# Shaping an antibody Fv against an Arm DNA-binding domain

A phenylalanine on a strand, with a hydrophobic helix face on one side and basic residues on the other, marks this site on an Arm DNA-binding domain-containing protein from Flavobacteriales.

Target sequence: MEIHKLNLLFIISRSRTNKQGLAPINCRLTYKEQRKQFATGLFIKPIHWQNSEQRAHPPNEENNFINTQVSLIQKALFTFYSSKIRNKI

Starting Fv: VH: QVQLVQSGAEVKKPGASVKVSCKASGYEDDVDFVHWVRQAPGQGLEWMGTIFLIIGQKNYAQKFQGRVSMTRDTSTSTVYMELSSLRYEDTAVYYCARVEYGDGDNDDDDDTSIFEYWGQGTLVTVSS VL: QSVLTQPASVSGSPGQSITISCTGTSSAVEFIGEVSWYQQHPGKAPKLMIYEFSNRPSGVSSRFSGSKSGNTASLTISGLQAEDEADYYCFSTLKNGIYVFGGGTKLTVL

Predicted complex (target, then binder):
Amino acid sequence: MEIHKLNLLFIISRSRTNKQGLAPINCRLTYKEQRKQFATGLFIKPIHWQNSEQRAHPPNEENNFINTQVSLIQKALFTFYSSKIRNKI
Amino acid sequence: QVQLVQSGAEVKKPGASVKVSCKASGYEDDVDFVHWVRQAPGQGLEWMGTIFLIIGQKNYAQKFQGRVSMTRDTSTSTVYMELSSLRYEDTAVYYCARVEYGDGDNDDDDDTSIFEYWGQGTLVTVSS
Amino acid sequence: QSVLTQPASVSGSPGQSITISCTGTSSAVEFIGEVSWYQQHPGKAPKLMIYEFSNRPSGVSSRFSGSKSGNTASLTISGLQAEDEADYYCFSTLKNGIYVFGGGTKLTVL
Repeated sequence: MEIHKLNLLFIISRSRTNKQGLAPINCRLTYKEQRKQFATGLFIKPIHWQNSEQRAHPPNEENNFINTQVSLIQKALFTFYSSKIRNKI
Repeated sequence: QVQLVQSGAEVKKPGASVKVSCKASGYEDDVDFVHWVRQAPGQGLEWMGTIFLIIGQKNYAQKFQGRVSMTRDTSTSTVYMELSSLRYEDTAVYYCARVEYGDGDNDDDDDTSIFEYWGQGTLVTVSS
Repeated sequence: QSVLTQPASVSGSPGQSITISCTGTSSAVEFIGEVSWYQQHPGKAPKLMIYEFSNRPSGVSSRFSGSKSGNTASLTISGLQAEDEADYYCFSTLKNGIYVFGGGTKLTVL
């Protein structure tokens, strides 16, 4: 049985940091050796992003919102790709 | 090529509601965003809200909070925008716009490939 | 008045270059996120010309370029042609999940 694993990586586009010091968060999605990257619509100060943990820190209202959205994206994508285990057309 | 087909023009009375549909042909990738945008006669573009399809997250402009509802039907690849308590100033063409992402290069962290498709627009006239 | 300020109109002659600005107002905007530019001809849906400040979607002419400096994004159209006569809108994030259009700029090609 060939195992297809969904891998997600949230990436801070530091080169696109705006005047307020906020950079966009993109999500890289890898499935069946194909890769897609989409904008999450979220922005963060790069110093707040813990790349190894894939989460925002320290806890505060804005960072908690970002972590909630990141968790929702992860859960939804893993659920969606579990339902796609069947053959693609 | 993706096409977005919106429901037909509507004439409504003040106080009524309208529900505009936006159907995408055939594609099942749910990382897309759908924006709803309106344009009153002779006026500029006005962002109403967005639905992030994969998580169902909806964000509305404050002006419409409490009067607008955006939903999706995954089985038909259709999104809906419903605007209630209609006023004369809600007369406008209503557009849906779908933001889709293509495959990227594995070696470039900033590599996003965007395709954006717009519906043909739906005229909603609020008239007594 | 939009929180993203654009000039109401600009004009140029065929073959010239023109630039349309989009600036966040200091009194209303928490931040300007990534800026997109849309072209709209009368009676038509808008068309995305630039996203993420300077990226062109496939099929958009290289005569269209975008840039940013400080709190201002700019759309530049080089080699101006009659078909470029249209309304142009900038579009950006005010905060996470909330977006806004600029007021629009009418481009006239003389």

Every structure and binding outcome here comes from computation, not experiment. H: and L: mark the binder's heavy and light chains, and unprefixed residues are the target's. Numbering is sequential along each chain.

The phenylalanine is F38, initially covered by H:V31, H:F52 and H:Y101. H:I54 and H:I55 lie against the helix, while H:D29, H:D109 and L:E52 form salt bridges with K36, R28 and R16, respectively. Each candidate is built from and compared with the working design, the best so far.

## H:Y101D, H:D105N, H:D108G and L:I32P

What happens when CDR-H3's acids are redistributed and CDR-L1 takes a proline?

Prediction: Affinity decreases sharply, with no reliable pose. H:Y101 normally rests on F38, which aspartate would cover poorly, and proline could disturb the backbone hydrogen bonds of L:I32 to N18 and Q20. The starting design stays.

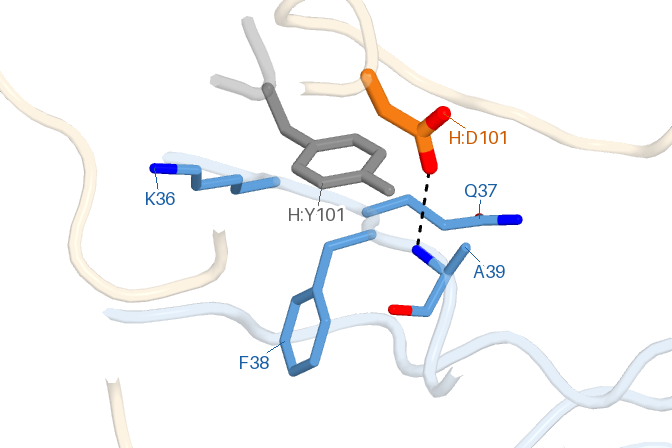
H:Y101D near K36, Q37, F38 and A39, with the old side chain gray, the new one orange and target residues blue. In every panel, a dashed line is a polar contact in that particular model; only those that persist from model to model count as bonds in the text.

## H:Y27T, H:G102K, L:F31Y and L:Y99D

How does the Fv respond to more polar residues across both chains?

Prediction: Affinity drops steeply, and the binder's placement becomes uncertain. L:F31 lies against Q20, L22 and F43, where an added hydroxyl may fit poorly. H:G102 grazes K36, which could repel a lysine. The candidate is dropped.

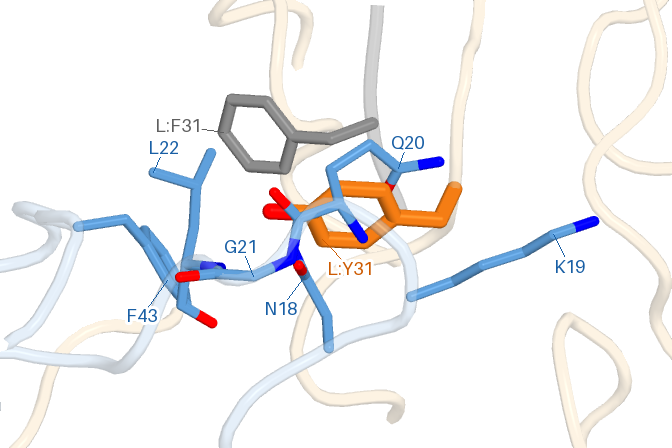
L:F31Y, laid onto the earlier design's pose, near Q20, L22 and F43.

## H:I55L, H:G104K, H:N106Y and L:E30P

What follows from a CDR-H2 isomer swap, a bulkier CDR-H3 and a CDR-L1 proline?

Prediction: A large decrease in affinity, without a dependable pose. Leucine may alter the fit of H:I55 against L72 and I73. The backbone hydrogen bond between H:G104 and R35 might also need glycine's flexibility. Nothing is kept.

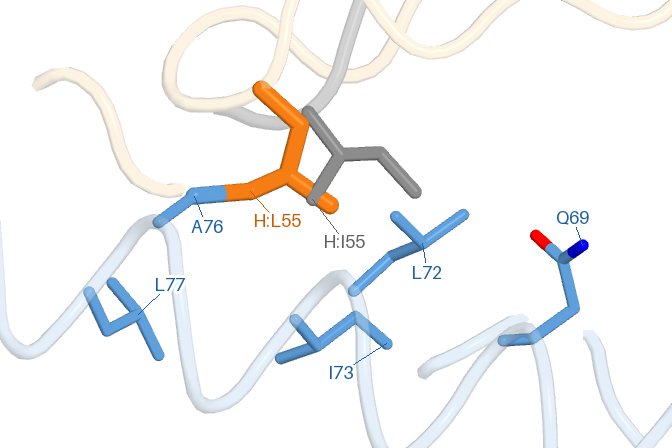
H:I55L beside L72, I73 and A76.

## H:F33I, H:F52Y, H:Q57H and L:E30T

What if two heavy-chain phenylalanines change along with two polar residues?

Prediction: Affinity falls far, and no convincing complex emerges. H:F52 sits against F38 and I73, where burying a hydroxyl could be costly. The other three positions make only glancing contacts beforehand, but may share the blame. The working design stands.

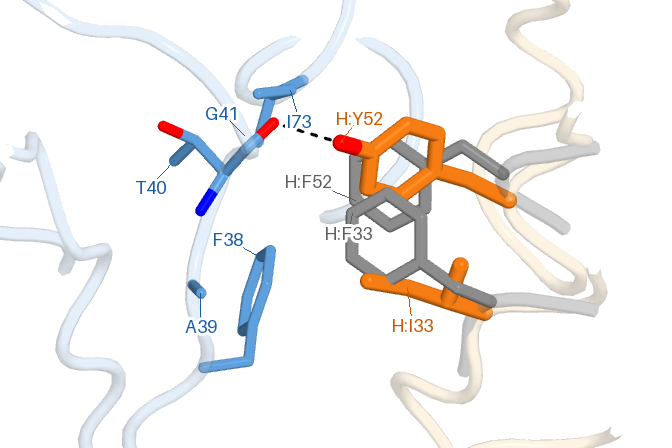
H:F52Y and H:F33I near F38, A39, T40 and I73.

## H:F33S, H:N106Q and H:D110S

How do two serines and a glutamine fare in CDR-H1 and CDR-H3?

Prediction: Affinity decreases greatly, leaving the pose unresolved. H:D110 hydrogen-bonds to S13 and S15, which a shorter serine may not reach, and the H:F33 ring disappears from beside A39 and T40. The set is discarded.

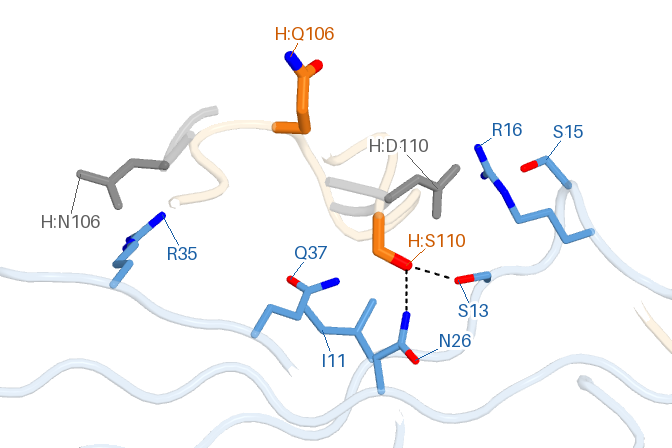
H:D110S and H:N106Q with S13, S15, R16 and R35.

## H:I54L, H:Y101H, H:G102S and H:D110E

What do fairly conservative substitutions in CDR-H2 and CDR-H3 bring?

Prediction: Affinity increases, and all four enter the working design. H:L54 keeps A76 and L77 while trading F80 for F38 and I73, perhaps filling the space between strand and helix better. H:H101 moves from F38 to A39, and H:S102 brushes Q37. H:E110 gives up the aspartate's hydrogen bonds, while H:D103 gains one to the Q37 backbone. No single substitution can take the credit.

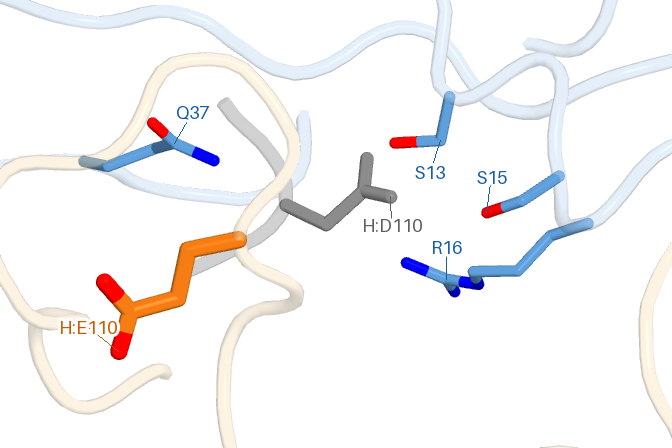
H:D110E with S13, S15, R16 and Q37.

## H:V31L and H:F33Q

What comes of placing leucine and glutamine in CDR-H1?

Prediction: Affinity is much lower, with no trustworthy pose. In the working design H:V31 contacts F38 and H:F33 rests on T40. Leucine preserves hydrophobic character, so losing the ring seems the likelier cause. The pair is set aside.

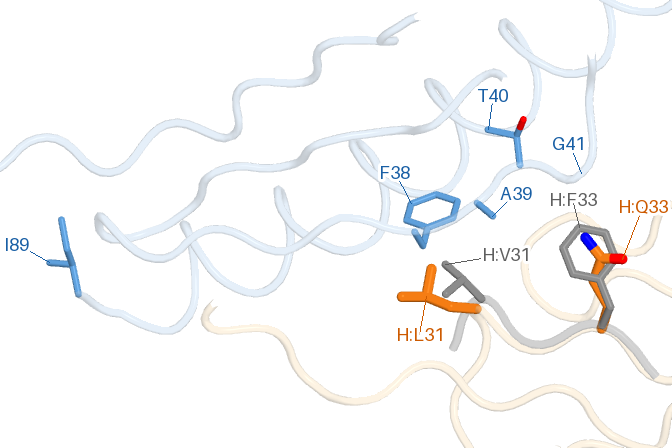
H:V31L and H:F33Q near F38, A39, T40 and G41.

## H:V31L, H:Q57R and H:D111P

What if that leucine comes with a CDR-H2 arginine and a CDR-H3 proline?

Prediction: Affinity rises, and all three are carried forward. H:L31 stays on F38, so leucine is tolerated here. H:R57 keeps glutamine's hydrogen bond to Q69, and its longer side chain also reaches L42 and bonds to the T40 backbone. Where H:D111 only skims R16, proline nestles against N26, Q37 and F38. The pose shifts too, further blurring individual contributions.

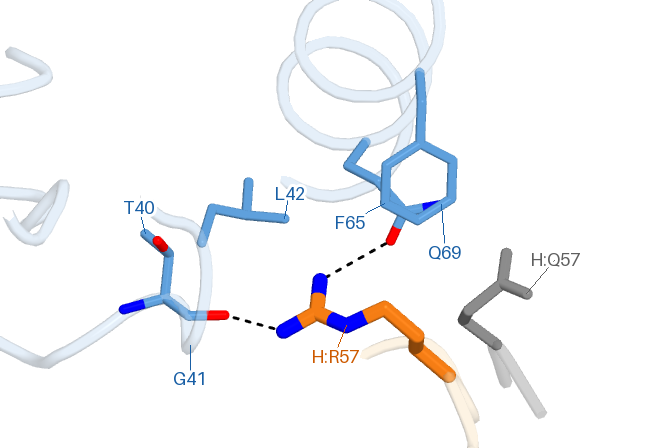
H:Q57R with T40, L42 and Q69.

## H:F52I and H:L54V

How do smaller, beta-branched side chains perform in CDR-H2?

Prediction: Affinity decreases heavily, and the binder cannot be placed reliably. H:F52 spans F38 and I73, while H:L54 covers I73, A76 and L77. Both replacements remain hydrophobic, suggesting that reach and shape matter as well. Neither is kept.

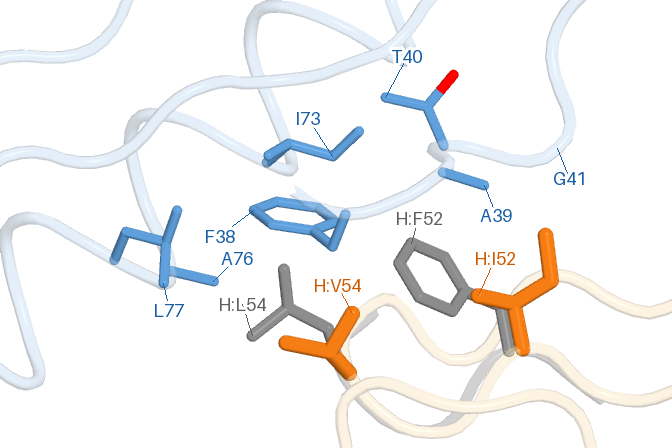
H:L54V and H:F52I, laid onto the earlier design's pose, near F38, I73, A76 and L77.

## H:I114D and L:T93L

What results from an aspartate in CDR-H3 and a leucine in CDR-L3?

Prediction: An increase in affinity, so both are adopted. L:T93 has no stable contact by this stage, whereas leucine meets the F43 ring, a natural hydrophobic pairing. H:H101 also gains contact with K36. Neither H:I114 nor H:D114 steadily touches the target, leaving that substitution's role unexplained.

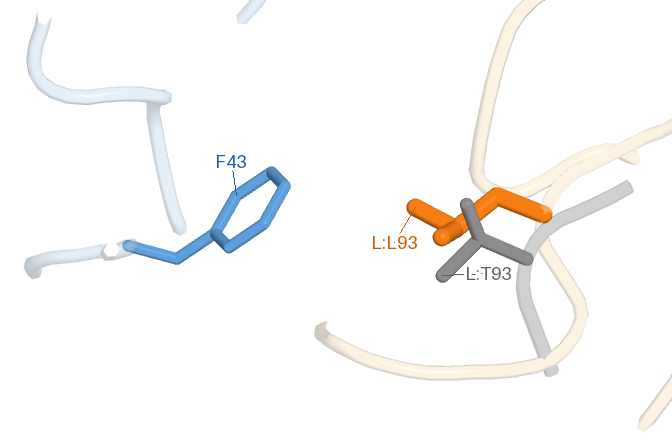
L:T93L beside F43.

## H:R57T and L:E34D

What does shortening a charged side chain in each of CDR-H2 and CDR-L1 do?

Prediction: Affinity falls sharply, and the pair is rejected. Threonine merely grazes Q69 and L72, losing arginine's hydrogen bonds to T40 and Q69 and its contact with L42. L:D34 retains the R16 salt bridge but not the packing. Lost reach is a plausible cause at either position.

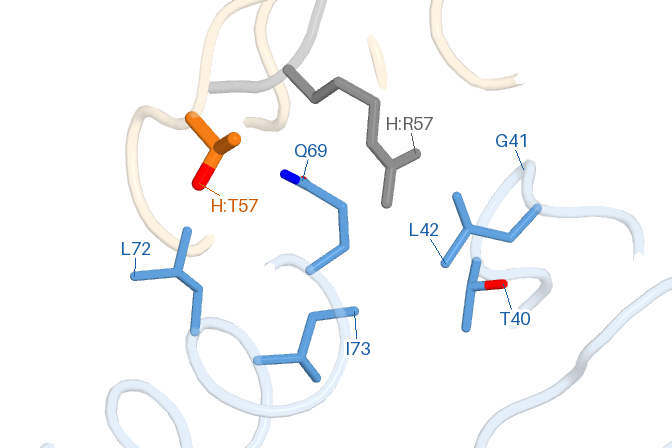
H:R57T near T40, L42, Q69 and L72.

## H:R57W, H:S102G and H:D105E

How does tryptophan in CDR-H2 fare alongside two small CDR-H3 changes?

Prediction: Affinity decreases by a wide margin, with no settled pose. A rigid indole is unlikely to reproduce the H:R57 bridge between T40 and Q69. Glycine may also loosen the backbone pairing that H:S102 now makes with Q37. The working design is unchanged.

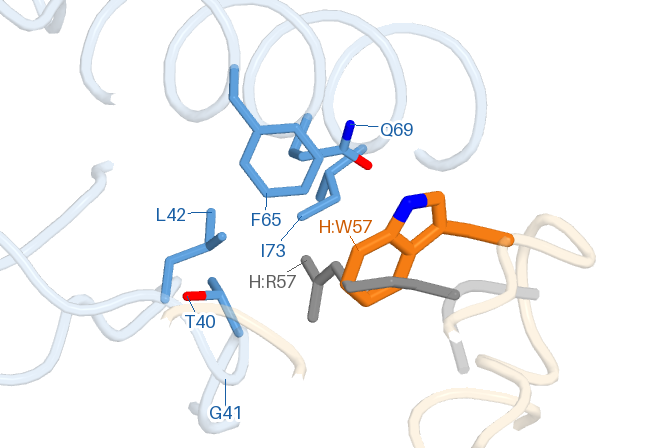
H:R57W near T40, L42, F65 and Q69.

## H:S113R, L:N96S and L:G97N

What happens with an arginine in CDR-H3 and two neighboring substitutions in CDR-L3?

Prediction: Affinity increases, and all three join the working design. Unlike the serine, H:R113 reaches the target, lying against P24 and hydrogen-bonding to N26, although it brings a positive charge near R16. L:S96 preserves contact with F43, and L:N97 adds one with G41. Together these apparently outweigh any repulsion.

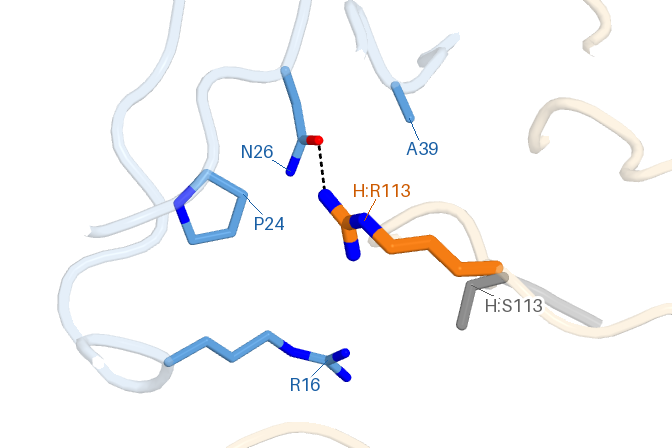
H:S113R with R16, P24 and N26.

## H:F33N, H:H101Y, L:F31D and L:L93D

What if three hydrophobic residues turn polar and tyrosine returns to CDR-H3?

Prediction: Affinity drops greatly, and the candidate is discarded. H:N33 only brushes A39, where phenylalanine covers A39, T40 and G41. H:Y101 loses histidine's contacts with K36 and F38, and L:D93 leaves F43. New salt bridges, from L:D31 to K19 and L:D93 to R16, seem unable to replace the lost packing.

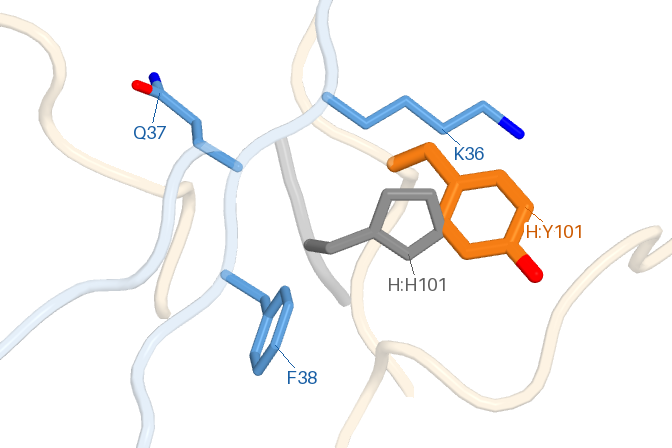
H:H101Y near K36, Q37 and F38.

## H:L31H, H:F33K and H:L54P

How are histidine and lysine in CDR-H1 received, together with proline in CDR-H2?

Prediction: A steep decrease in affinity, without a credible pose. H:L31 covers K36 and F38, H:F33 the stretch from A39 to G41, and H:L54 the helix. Replacing all three probably dismantles much of the hydrophobic center. None is retained.

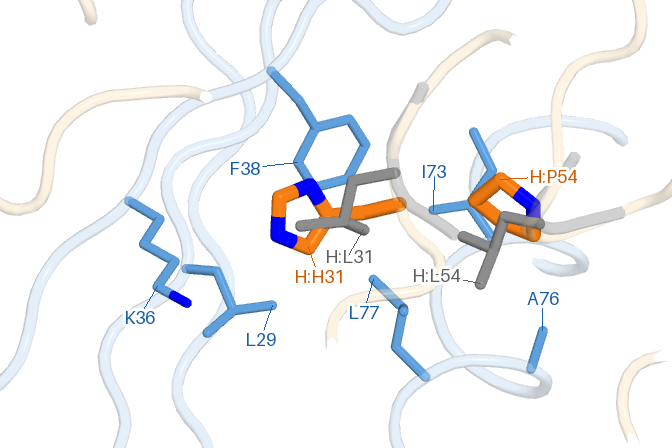
H:L31H and H:L54P with K36, F38, I73 and L77.

## H:D103G, H:E110Q, H:R113A and L:E52D

What is the effect of removing three CDR-H3 charges and shortening a CDR-L2 acid?

Prediction: Affinity is essentially unchanged, so the working design stays. Alanine loses the H:R113 contacts with P24 and N26, but H:Q110 takes them over, giving up glutamate's S13 hydrogen bond and R16 salt bridge. The like charge near R16 also goes, so gains and losses may cancel. L:D52 still pairs with R16, and H:G103 remains marginal.

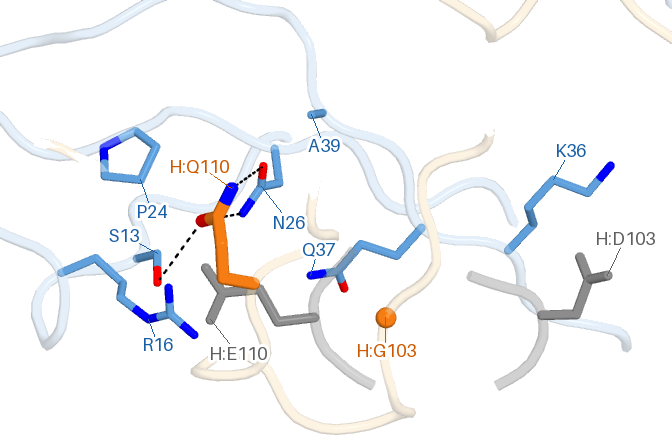
H:E110Q and H:D103G with S13, R16, P24, N26 and Q37.

## H:G104E, L:S96F and L:N97H

What do larger side chains in CDR-H3 and CDR-L3 yield?

Prediction: Affinity decreases, and the set is not kept. L:F96 contacts F43 as serine does, while L:H97 bonds to the G41 backbone and touches L42. However, H:E104 loses glycine's faint contact with R35, H:S102 loses its backbone pairing with Q37, and H:L31 and H:H101 leave K36. Those losses may outweigh the light-chain gains.

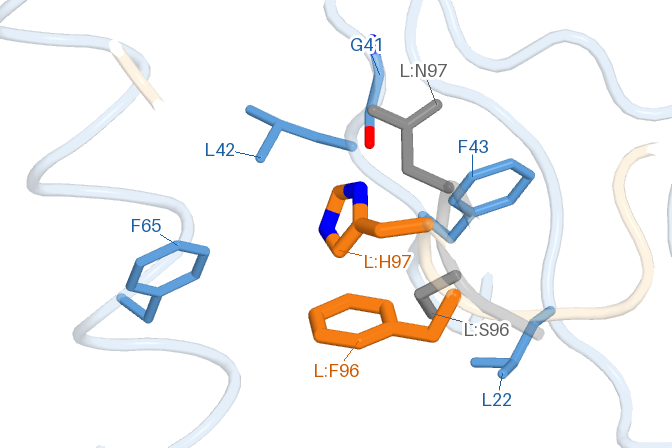
L:N97H and L:S96F near G41, L42 and F43.

## The resulting design

The best design overall is the one completed by H:S113R, L:N96S and L:G97N. Its predicted affinity is far above that of the starting Fv, and its interface is modelled with confidence.

Final Fv: VH: QVQLVQSGAEVKKPGASVKVSCKASGYEDDLDFVHWVRQAPGQGLEWMGTIFLLIGRKNYAQKFQGRVSMTRDTSTSTVYMELSSLRYEDTAVYYCARVEHSDGDNDDDEPTRDFEYWGQGTLVTVSS VL: QSVLTQPASVSGSPGQSITISCTGTSSAVEFIGEVSWYQQHPGKAPKLMIYEFSNRPSGVSSRFSGSKSGNTASLTISGLQAEDEADYYCFSLLKSNIYVFGGGTKLTVL

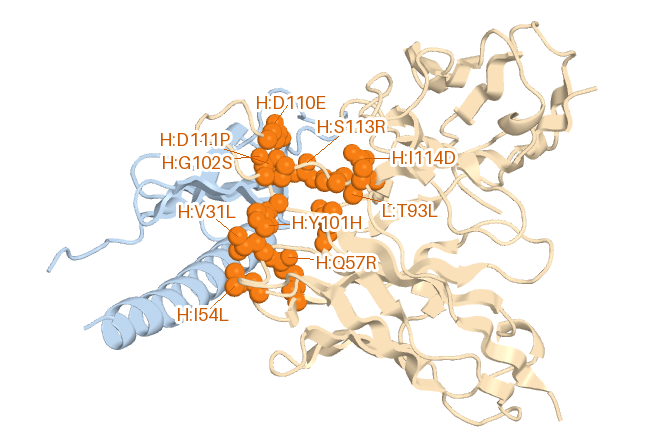
The whole final complex, with the target pale blue, the binder pale orange and side chains that differ from the start as orange spheres.

## What this target wants from a binder

The predictions favor a well-fitted hydrophobic center: H:L31 and H:F52 on F38, H:L54 and H:I55 on the helix, and H:F33 across A39 to G41. On the light chain, L:L93 adds nonpolar contact with F43.

Around that center, they favor polar side chains with enough reach, notably H:R57 between T40 and Q69. H:H101, H:S102 and H:P111 follow the strand around Q37, and either H:R113 or H:Q110 can engage P24 and N26. Acids meet the basic rim, with H:D29 at K36, H:D107 at R28, and H:E110, L:E34 and L:E52 around R16.

Because substitutions come in groups, lessons about single positions remain inferences. Still, the predictions argue against replacing H:F33 or H:F52, putting valine or proline in place of H:L54, exchanging H:R57 for threonine or tryptophan, and trading central packing for extra salt bridges.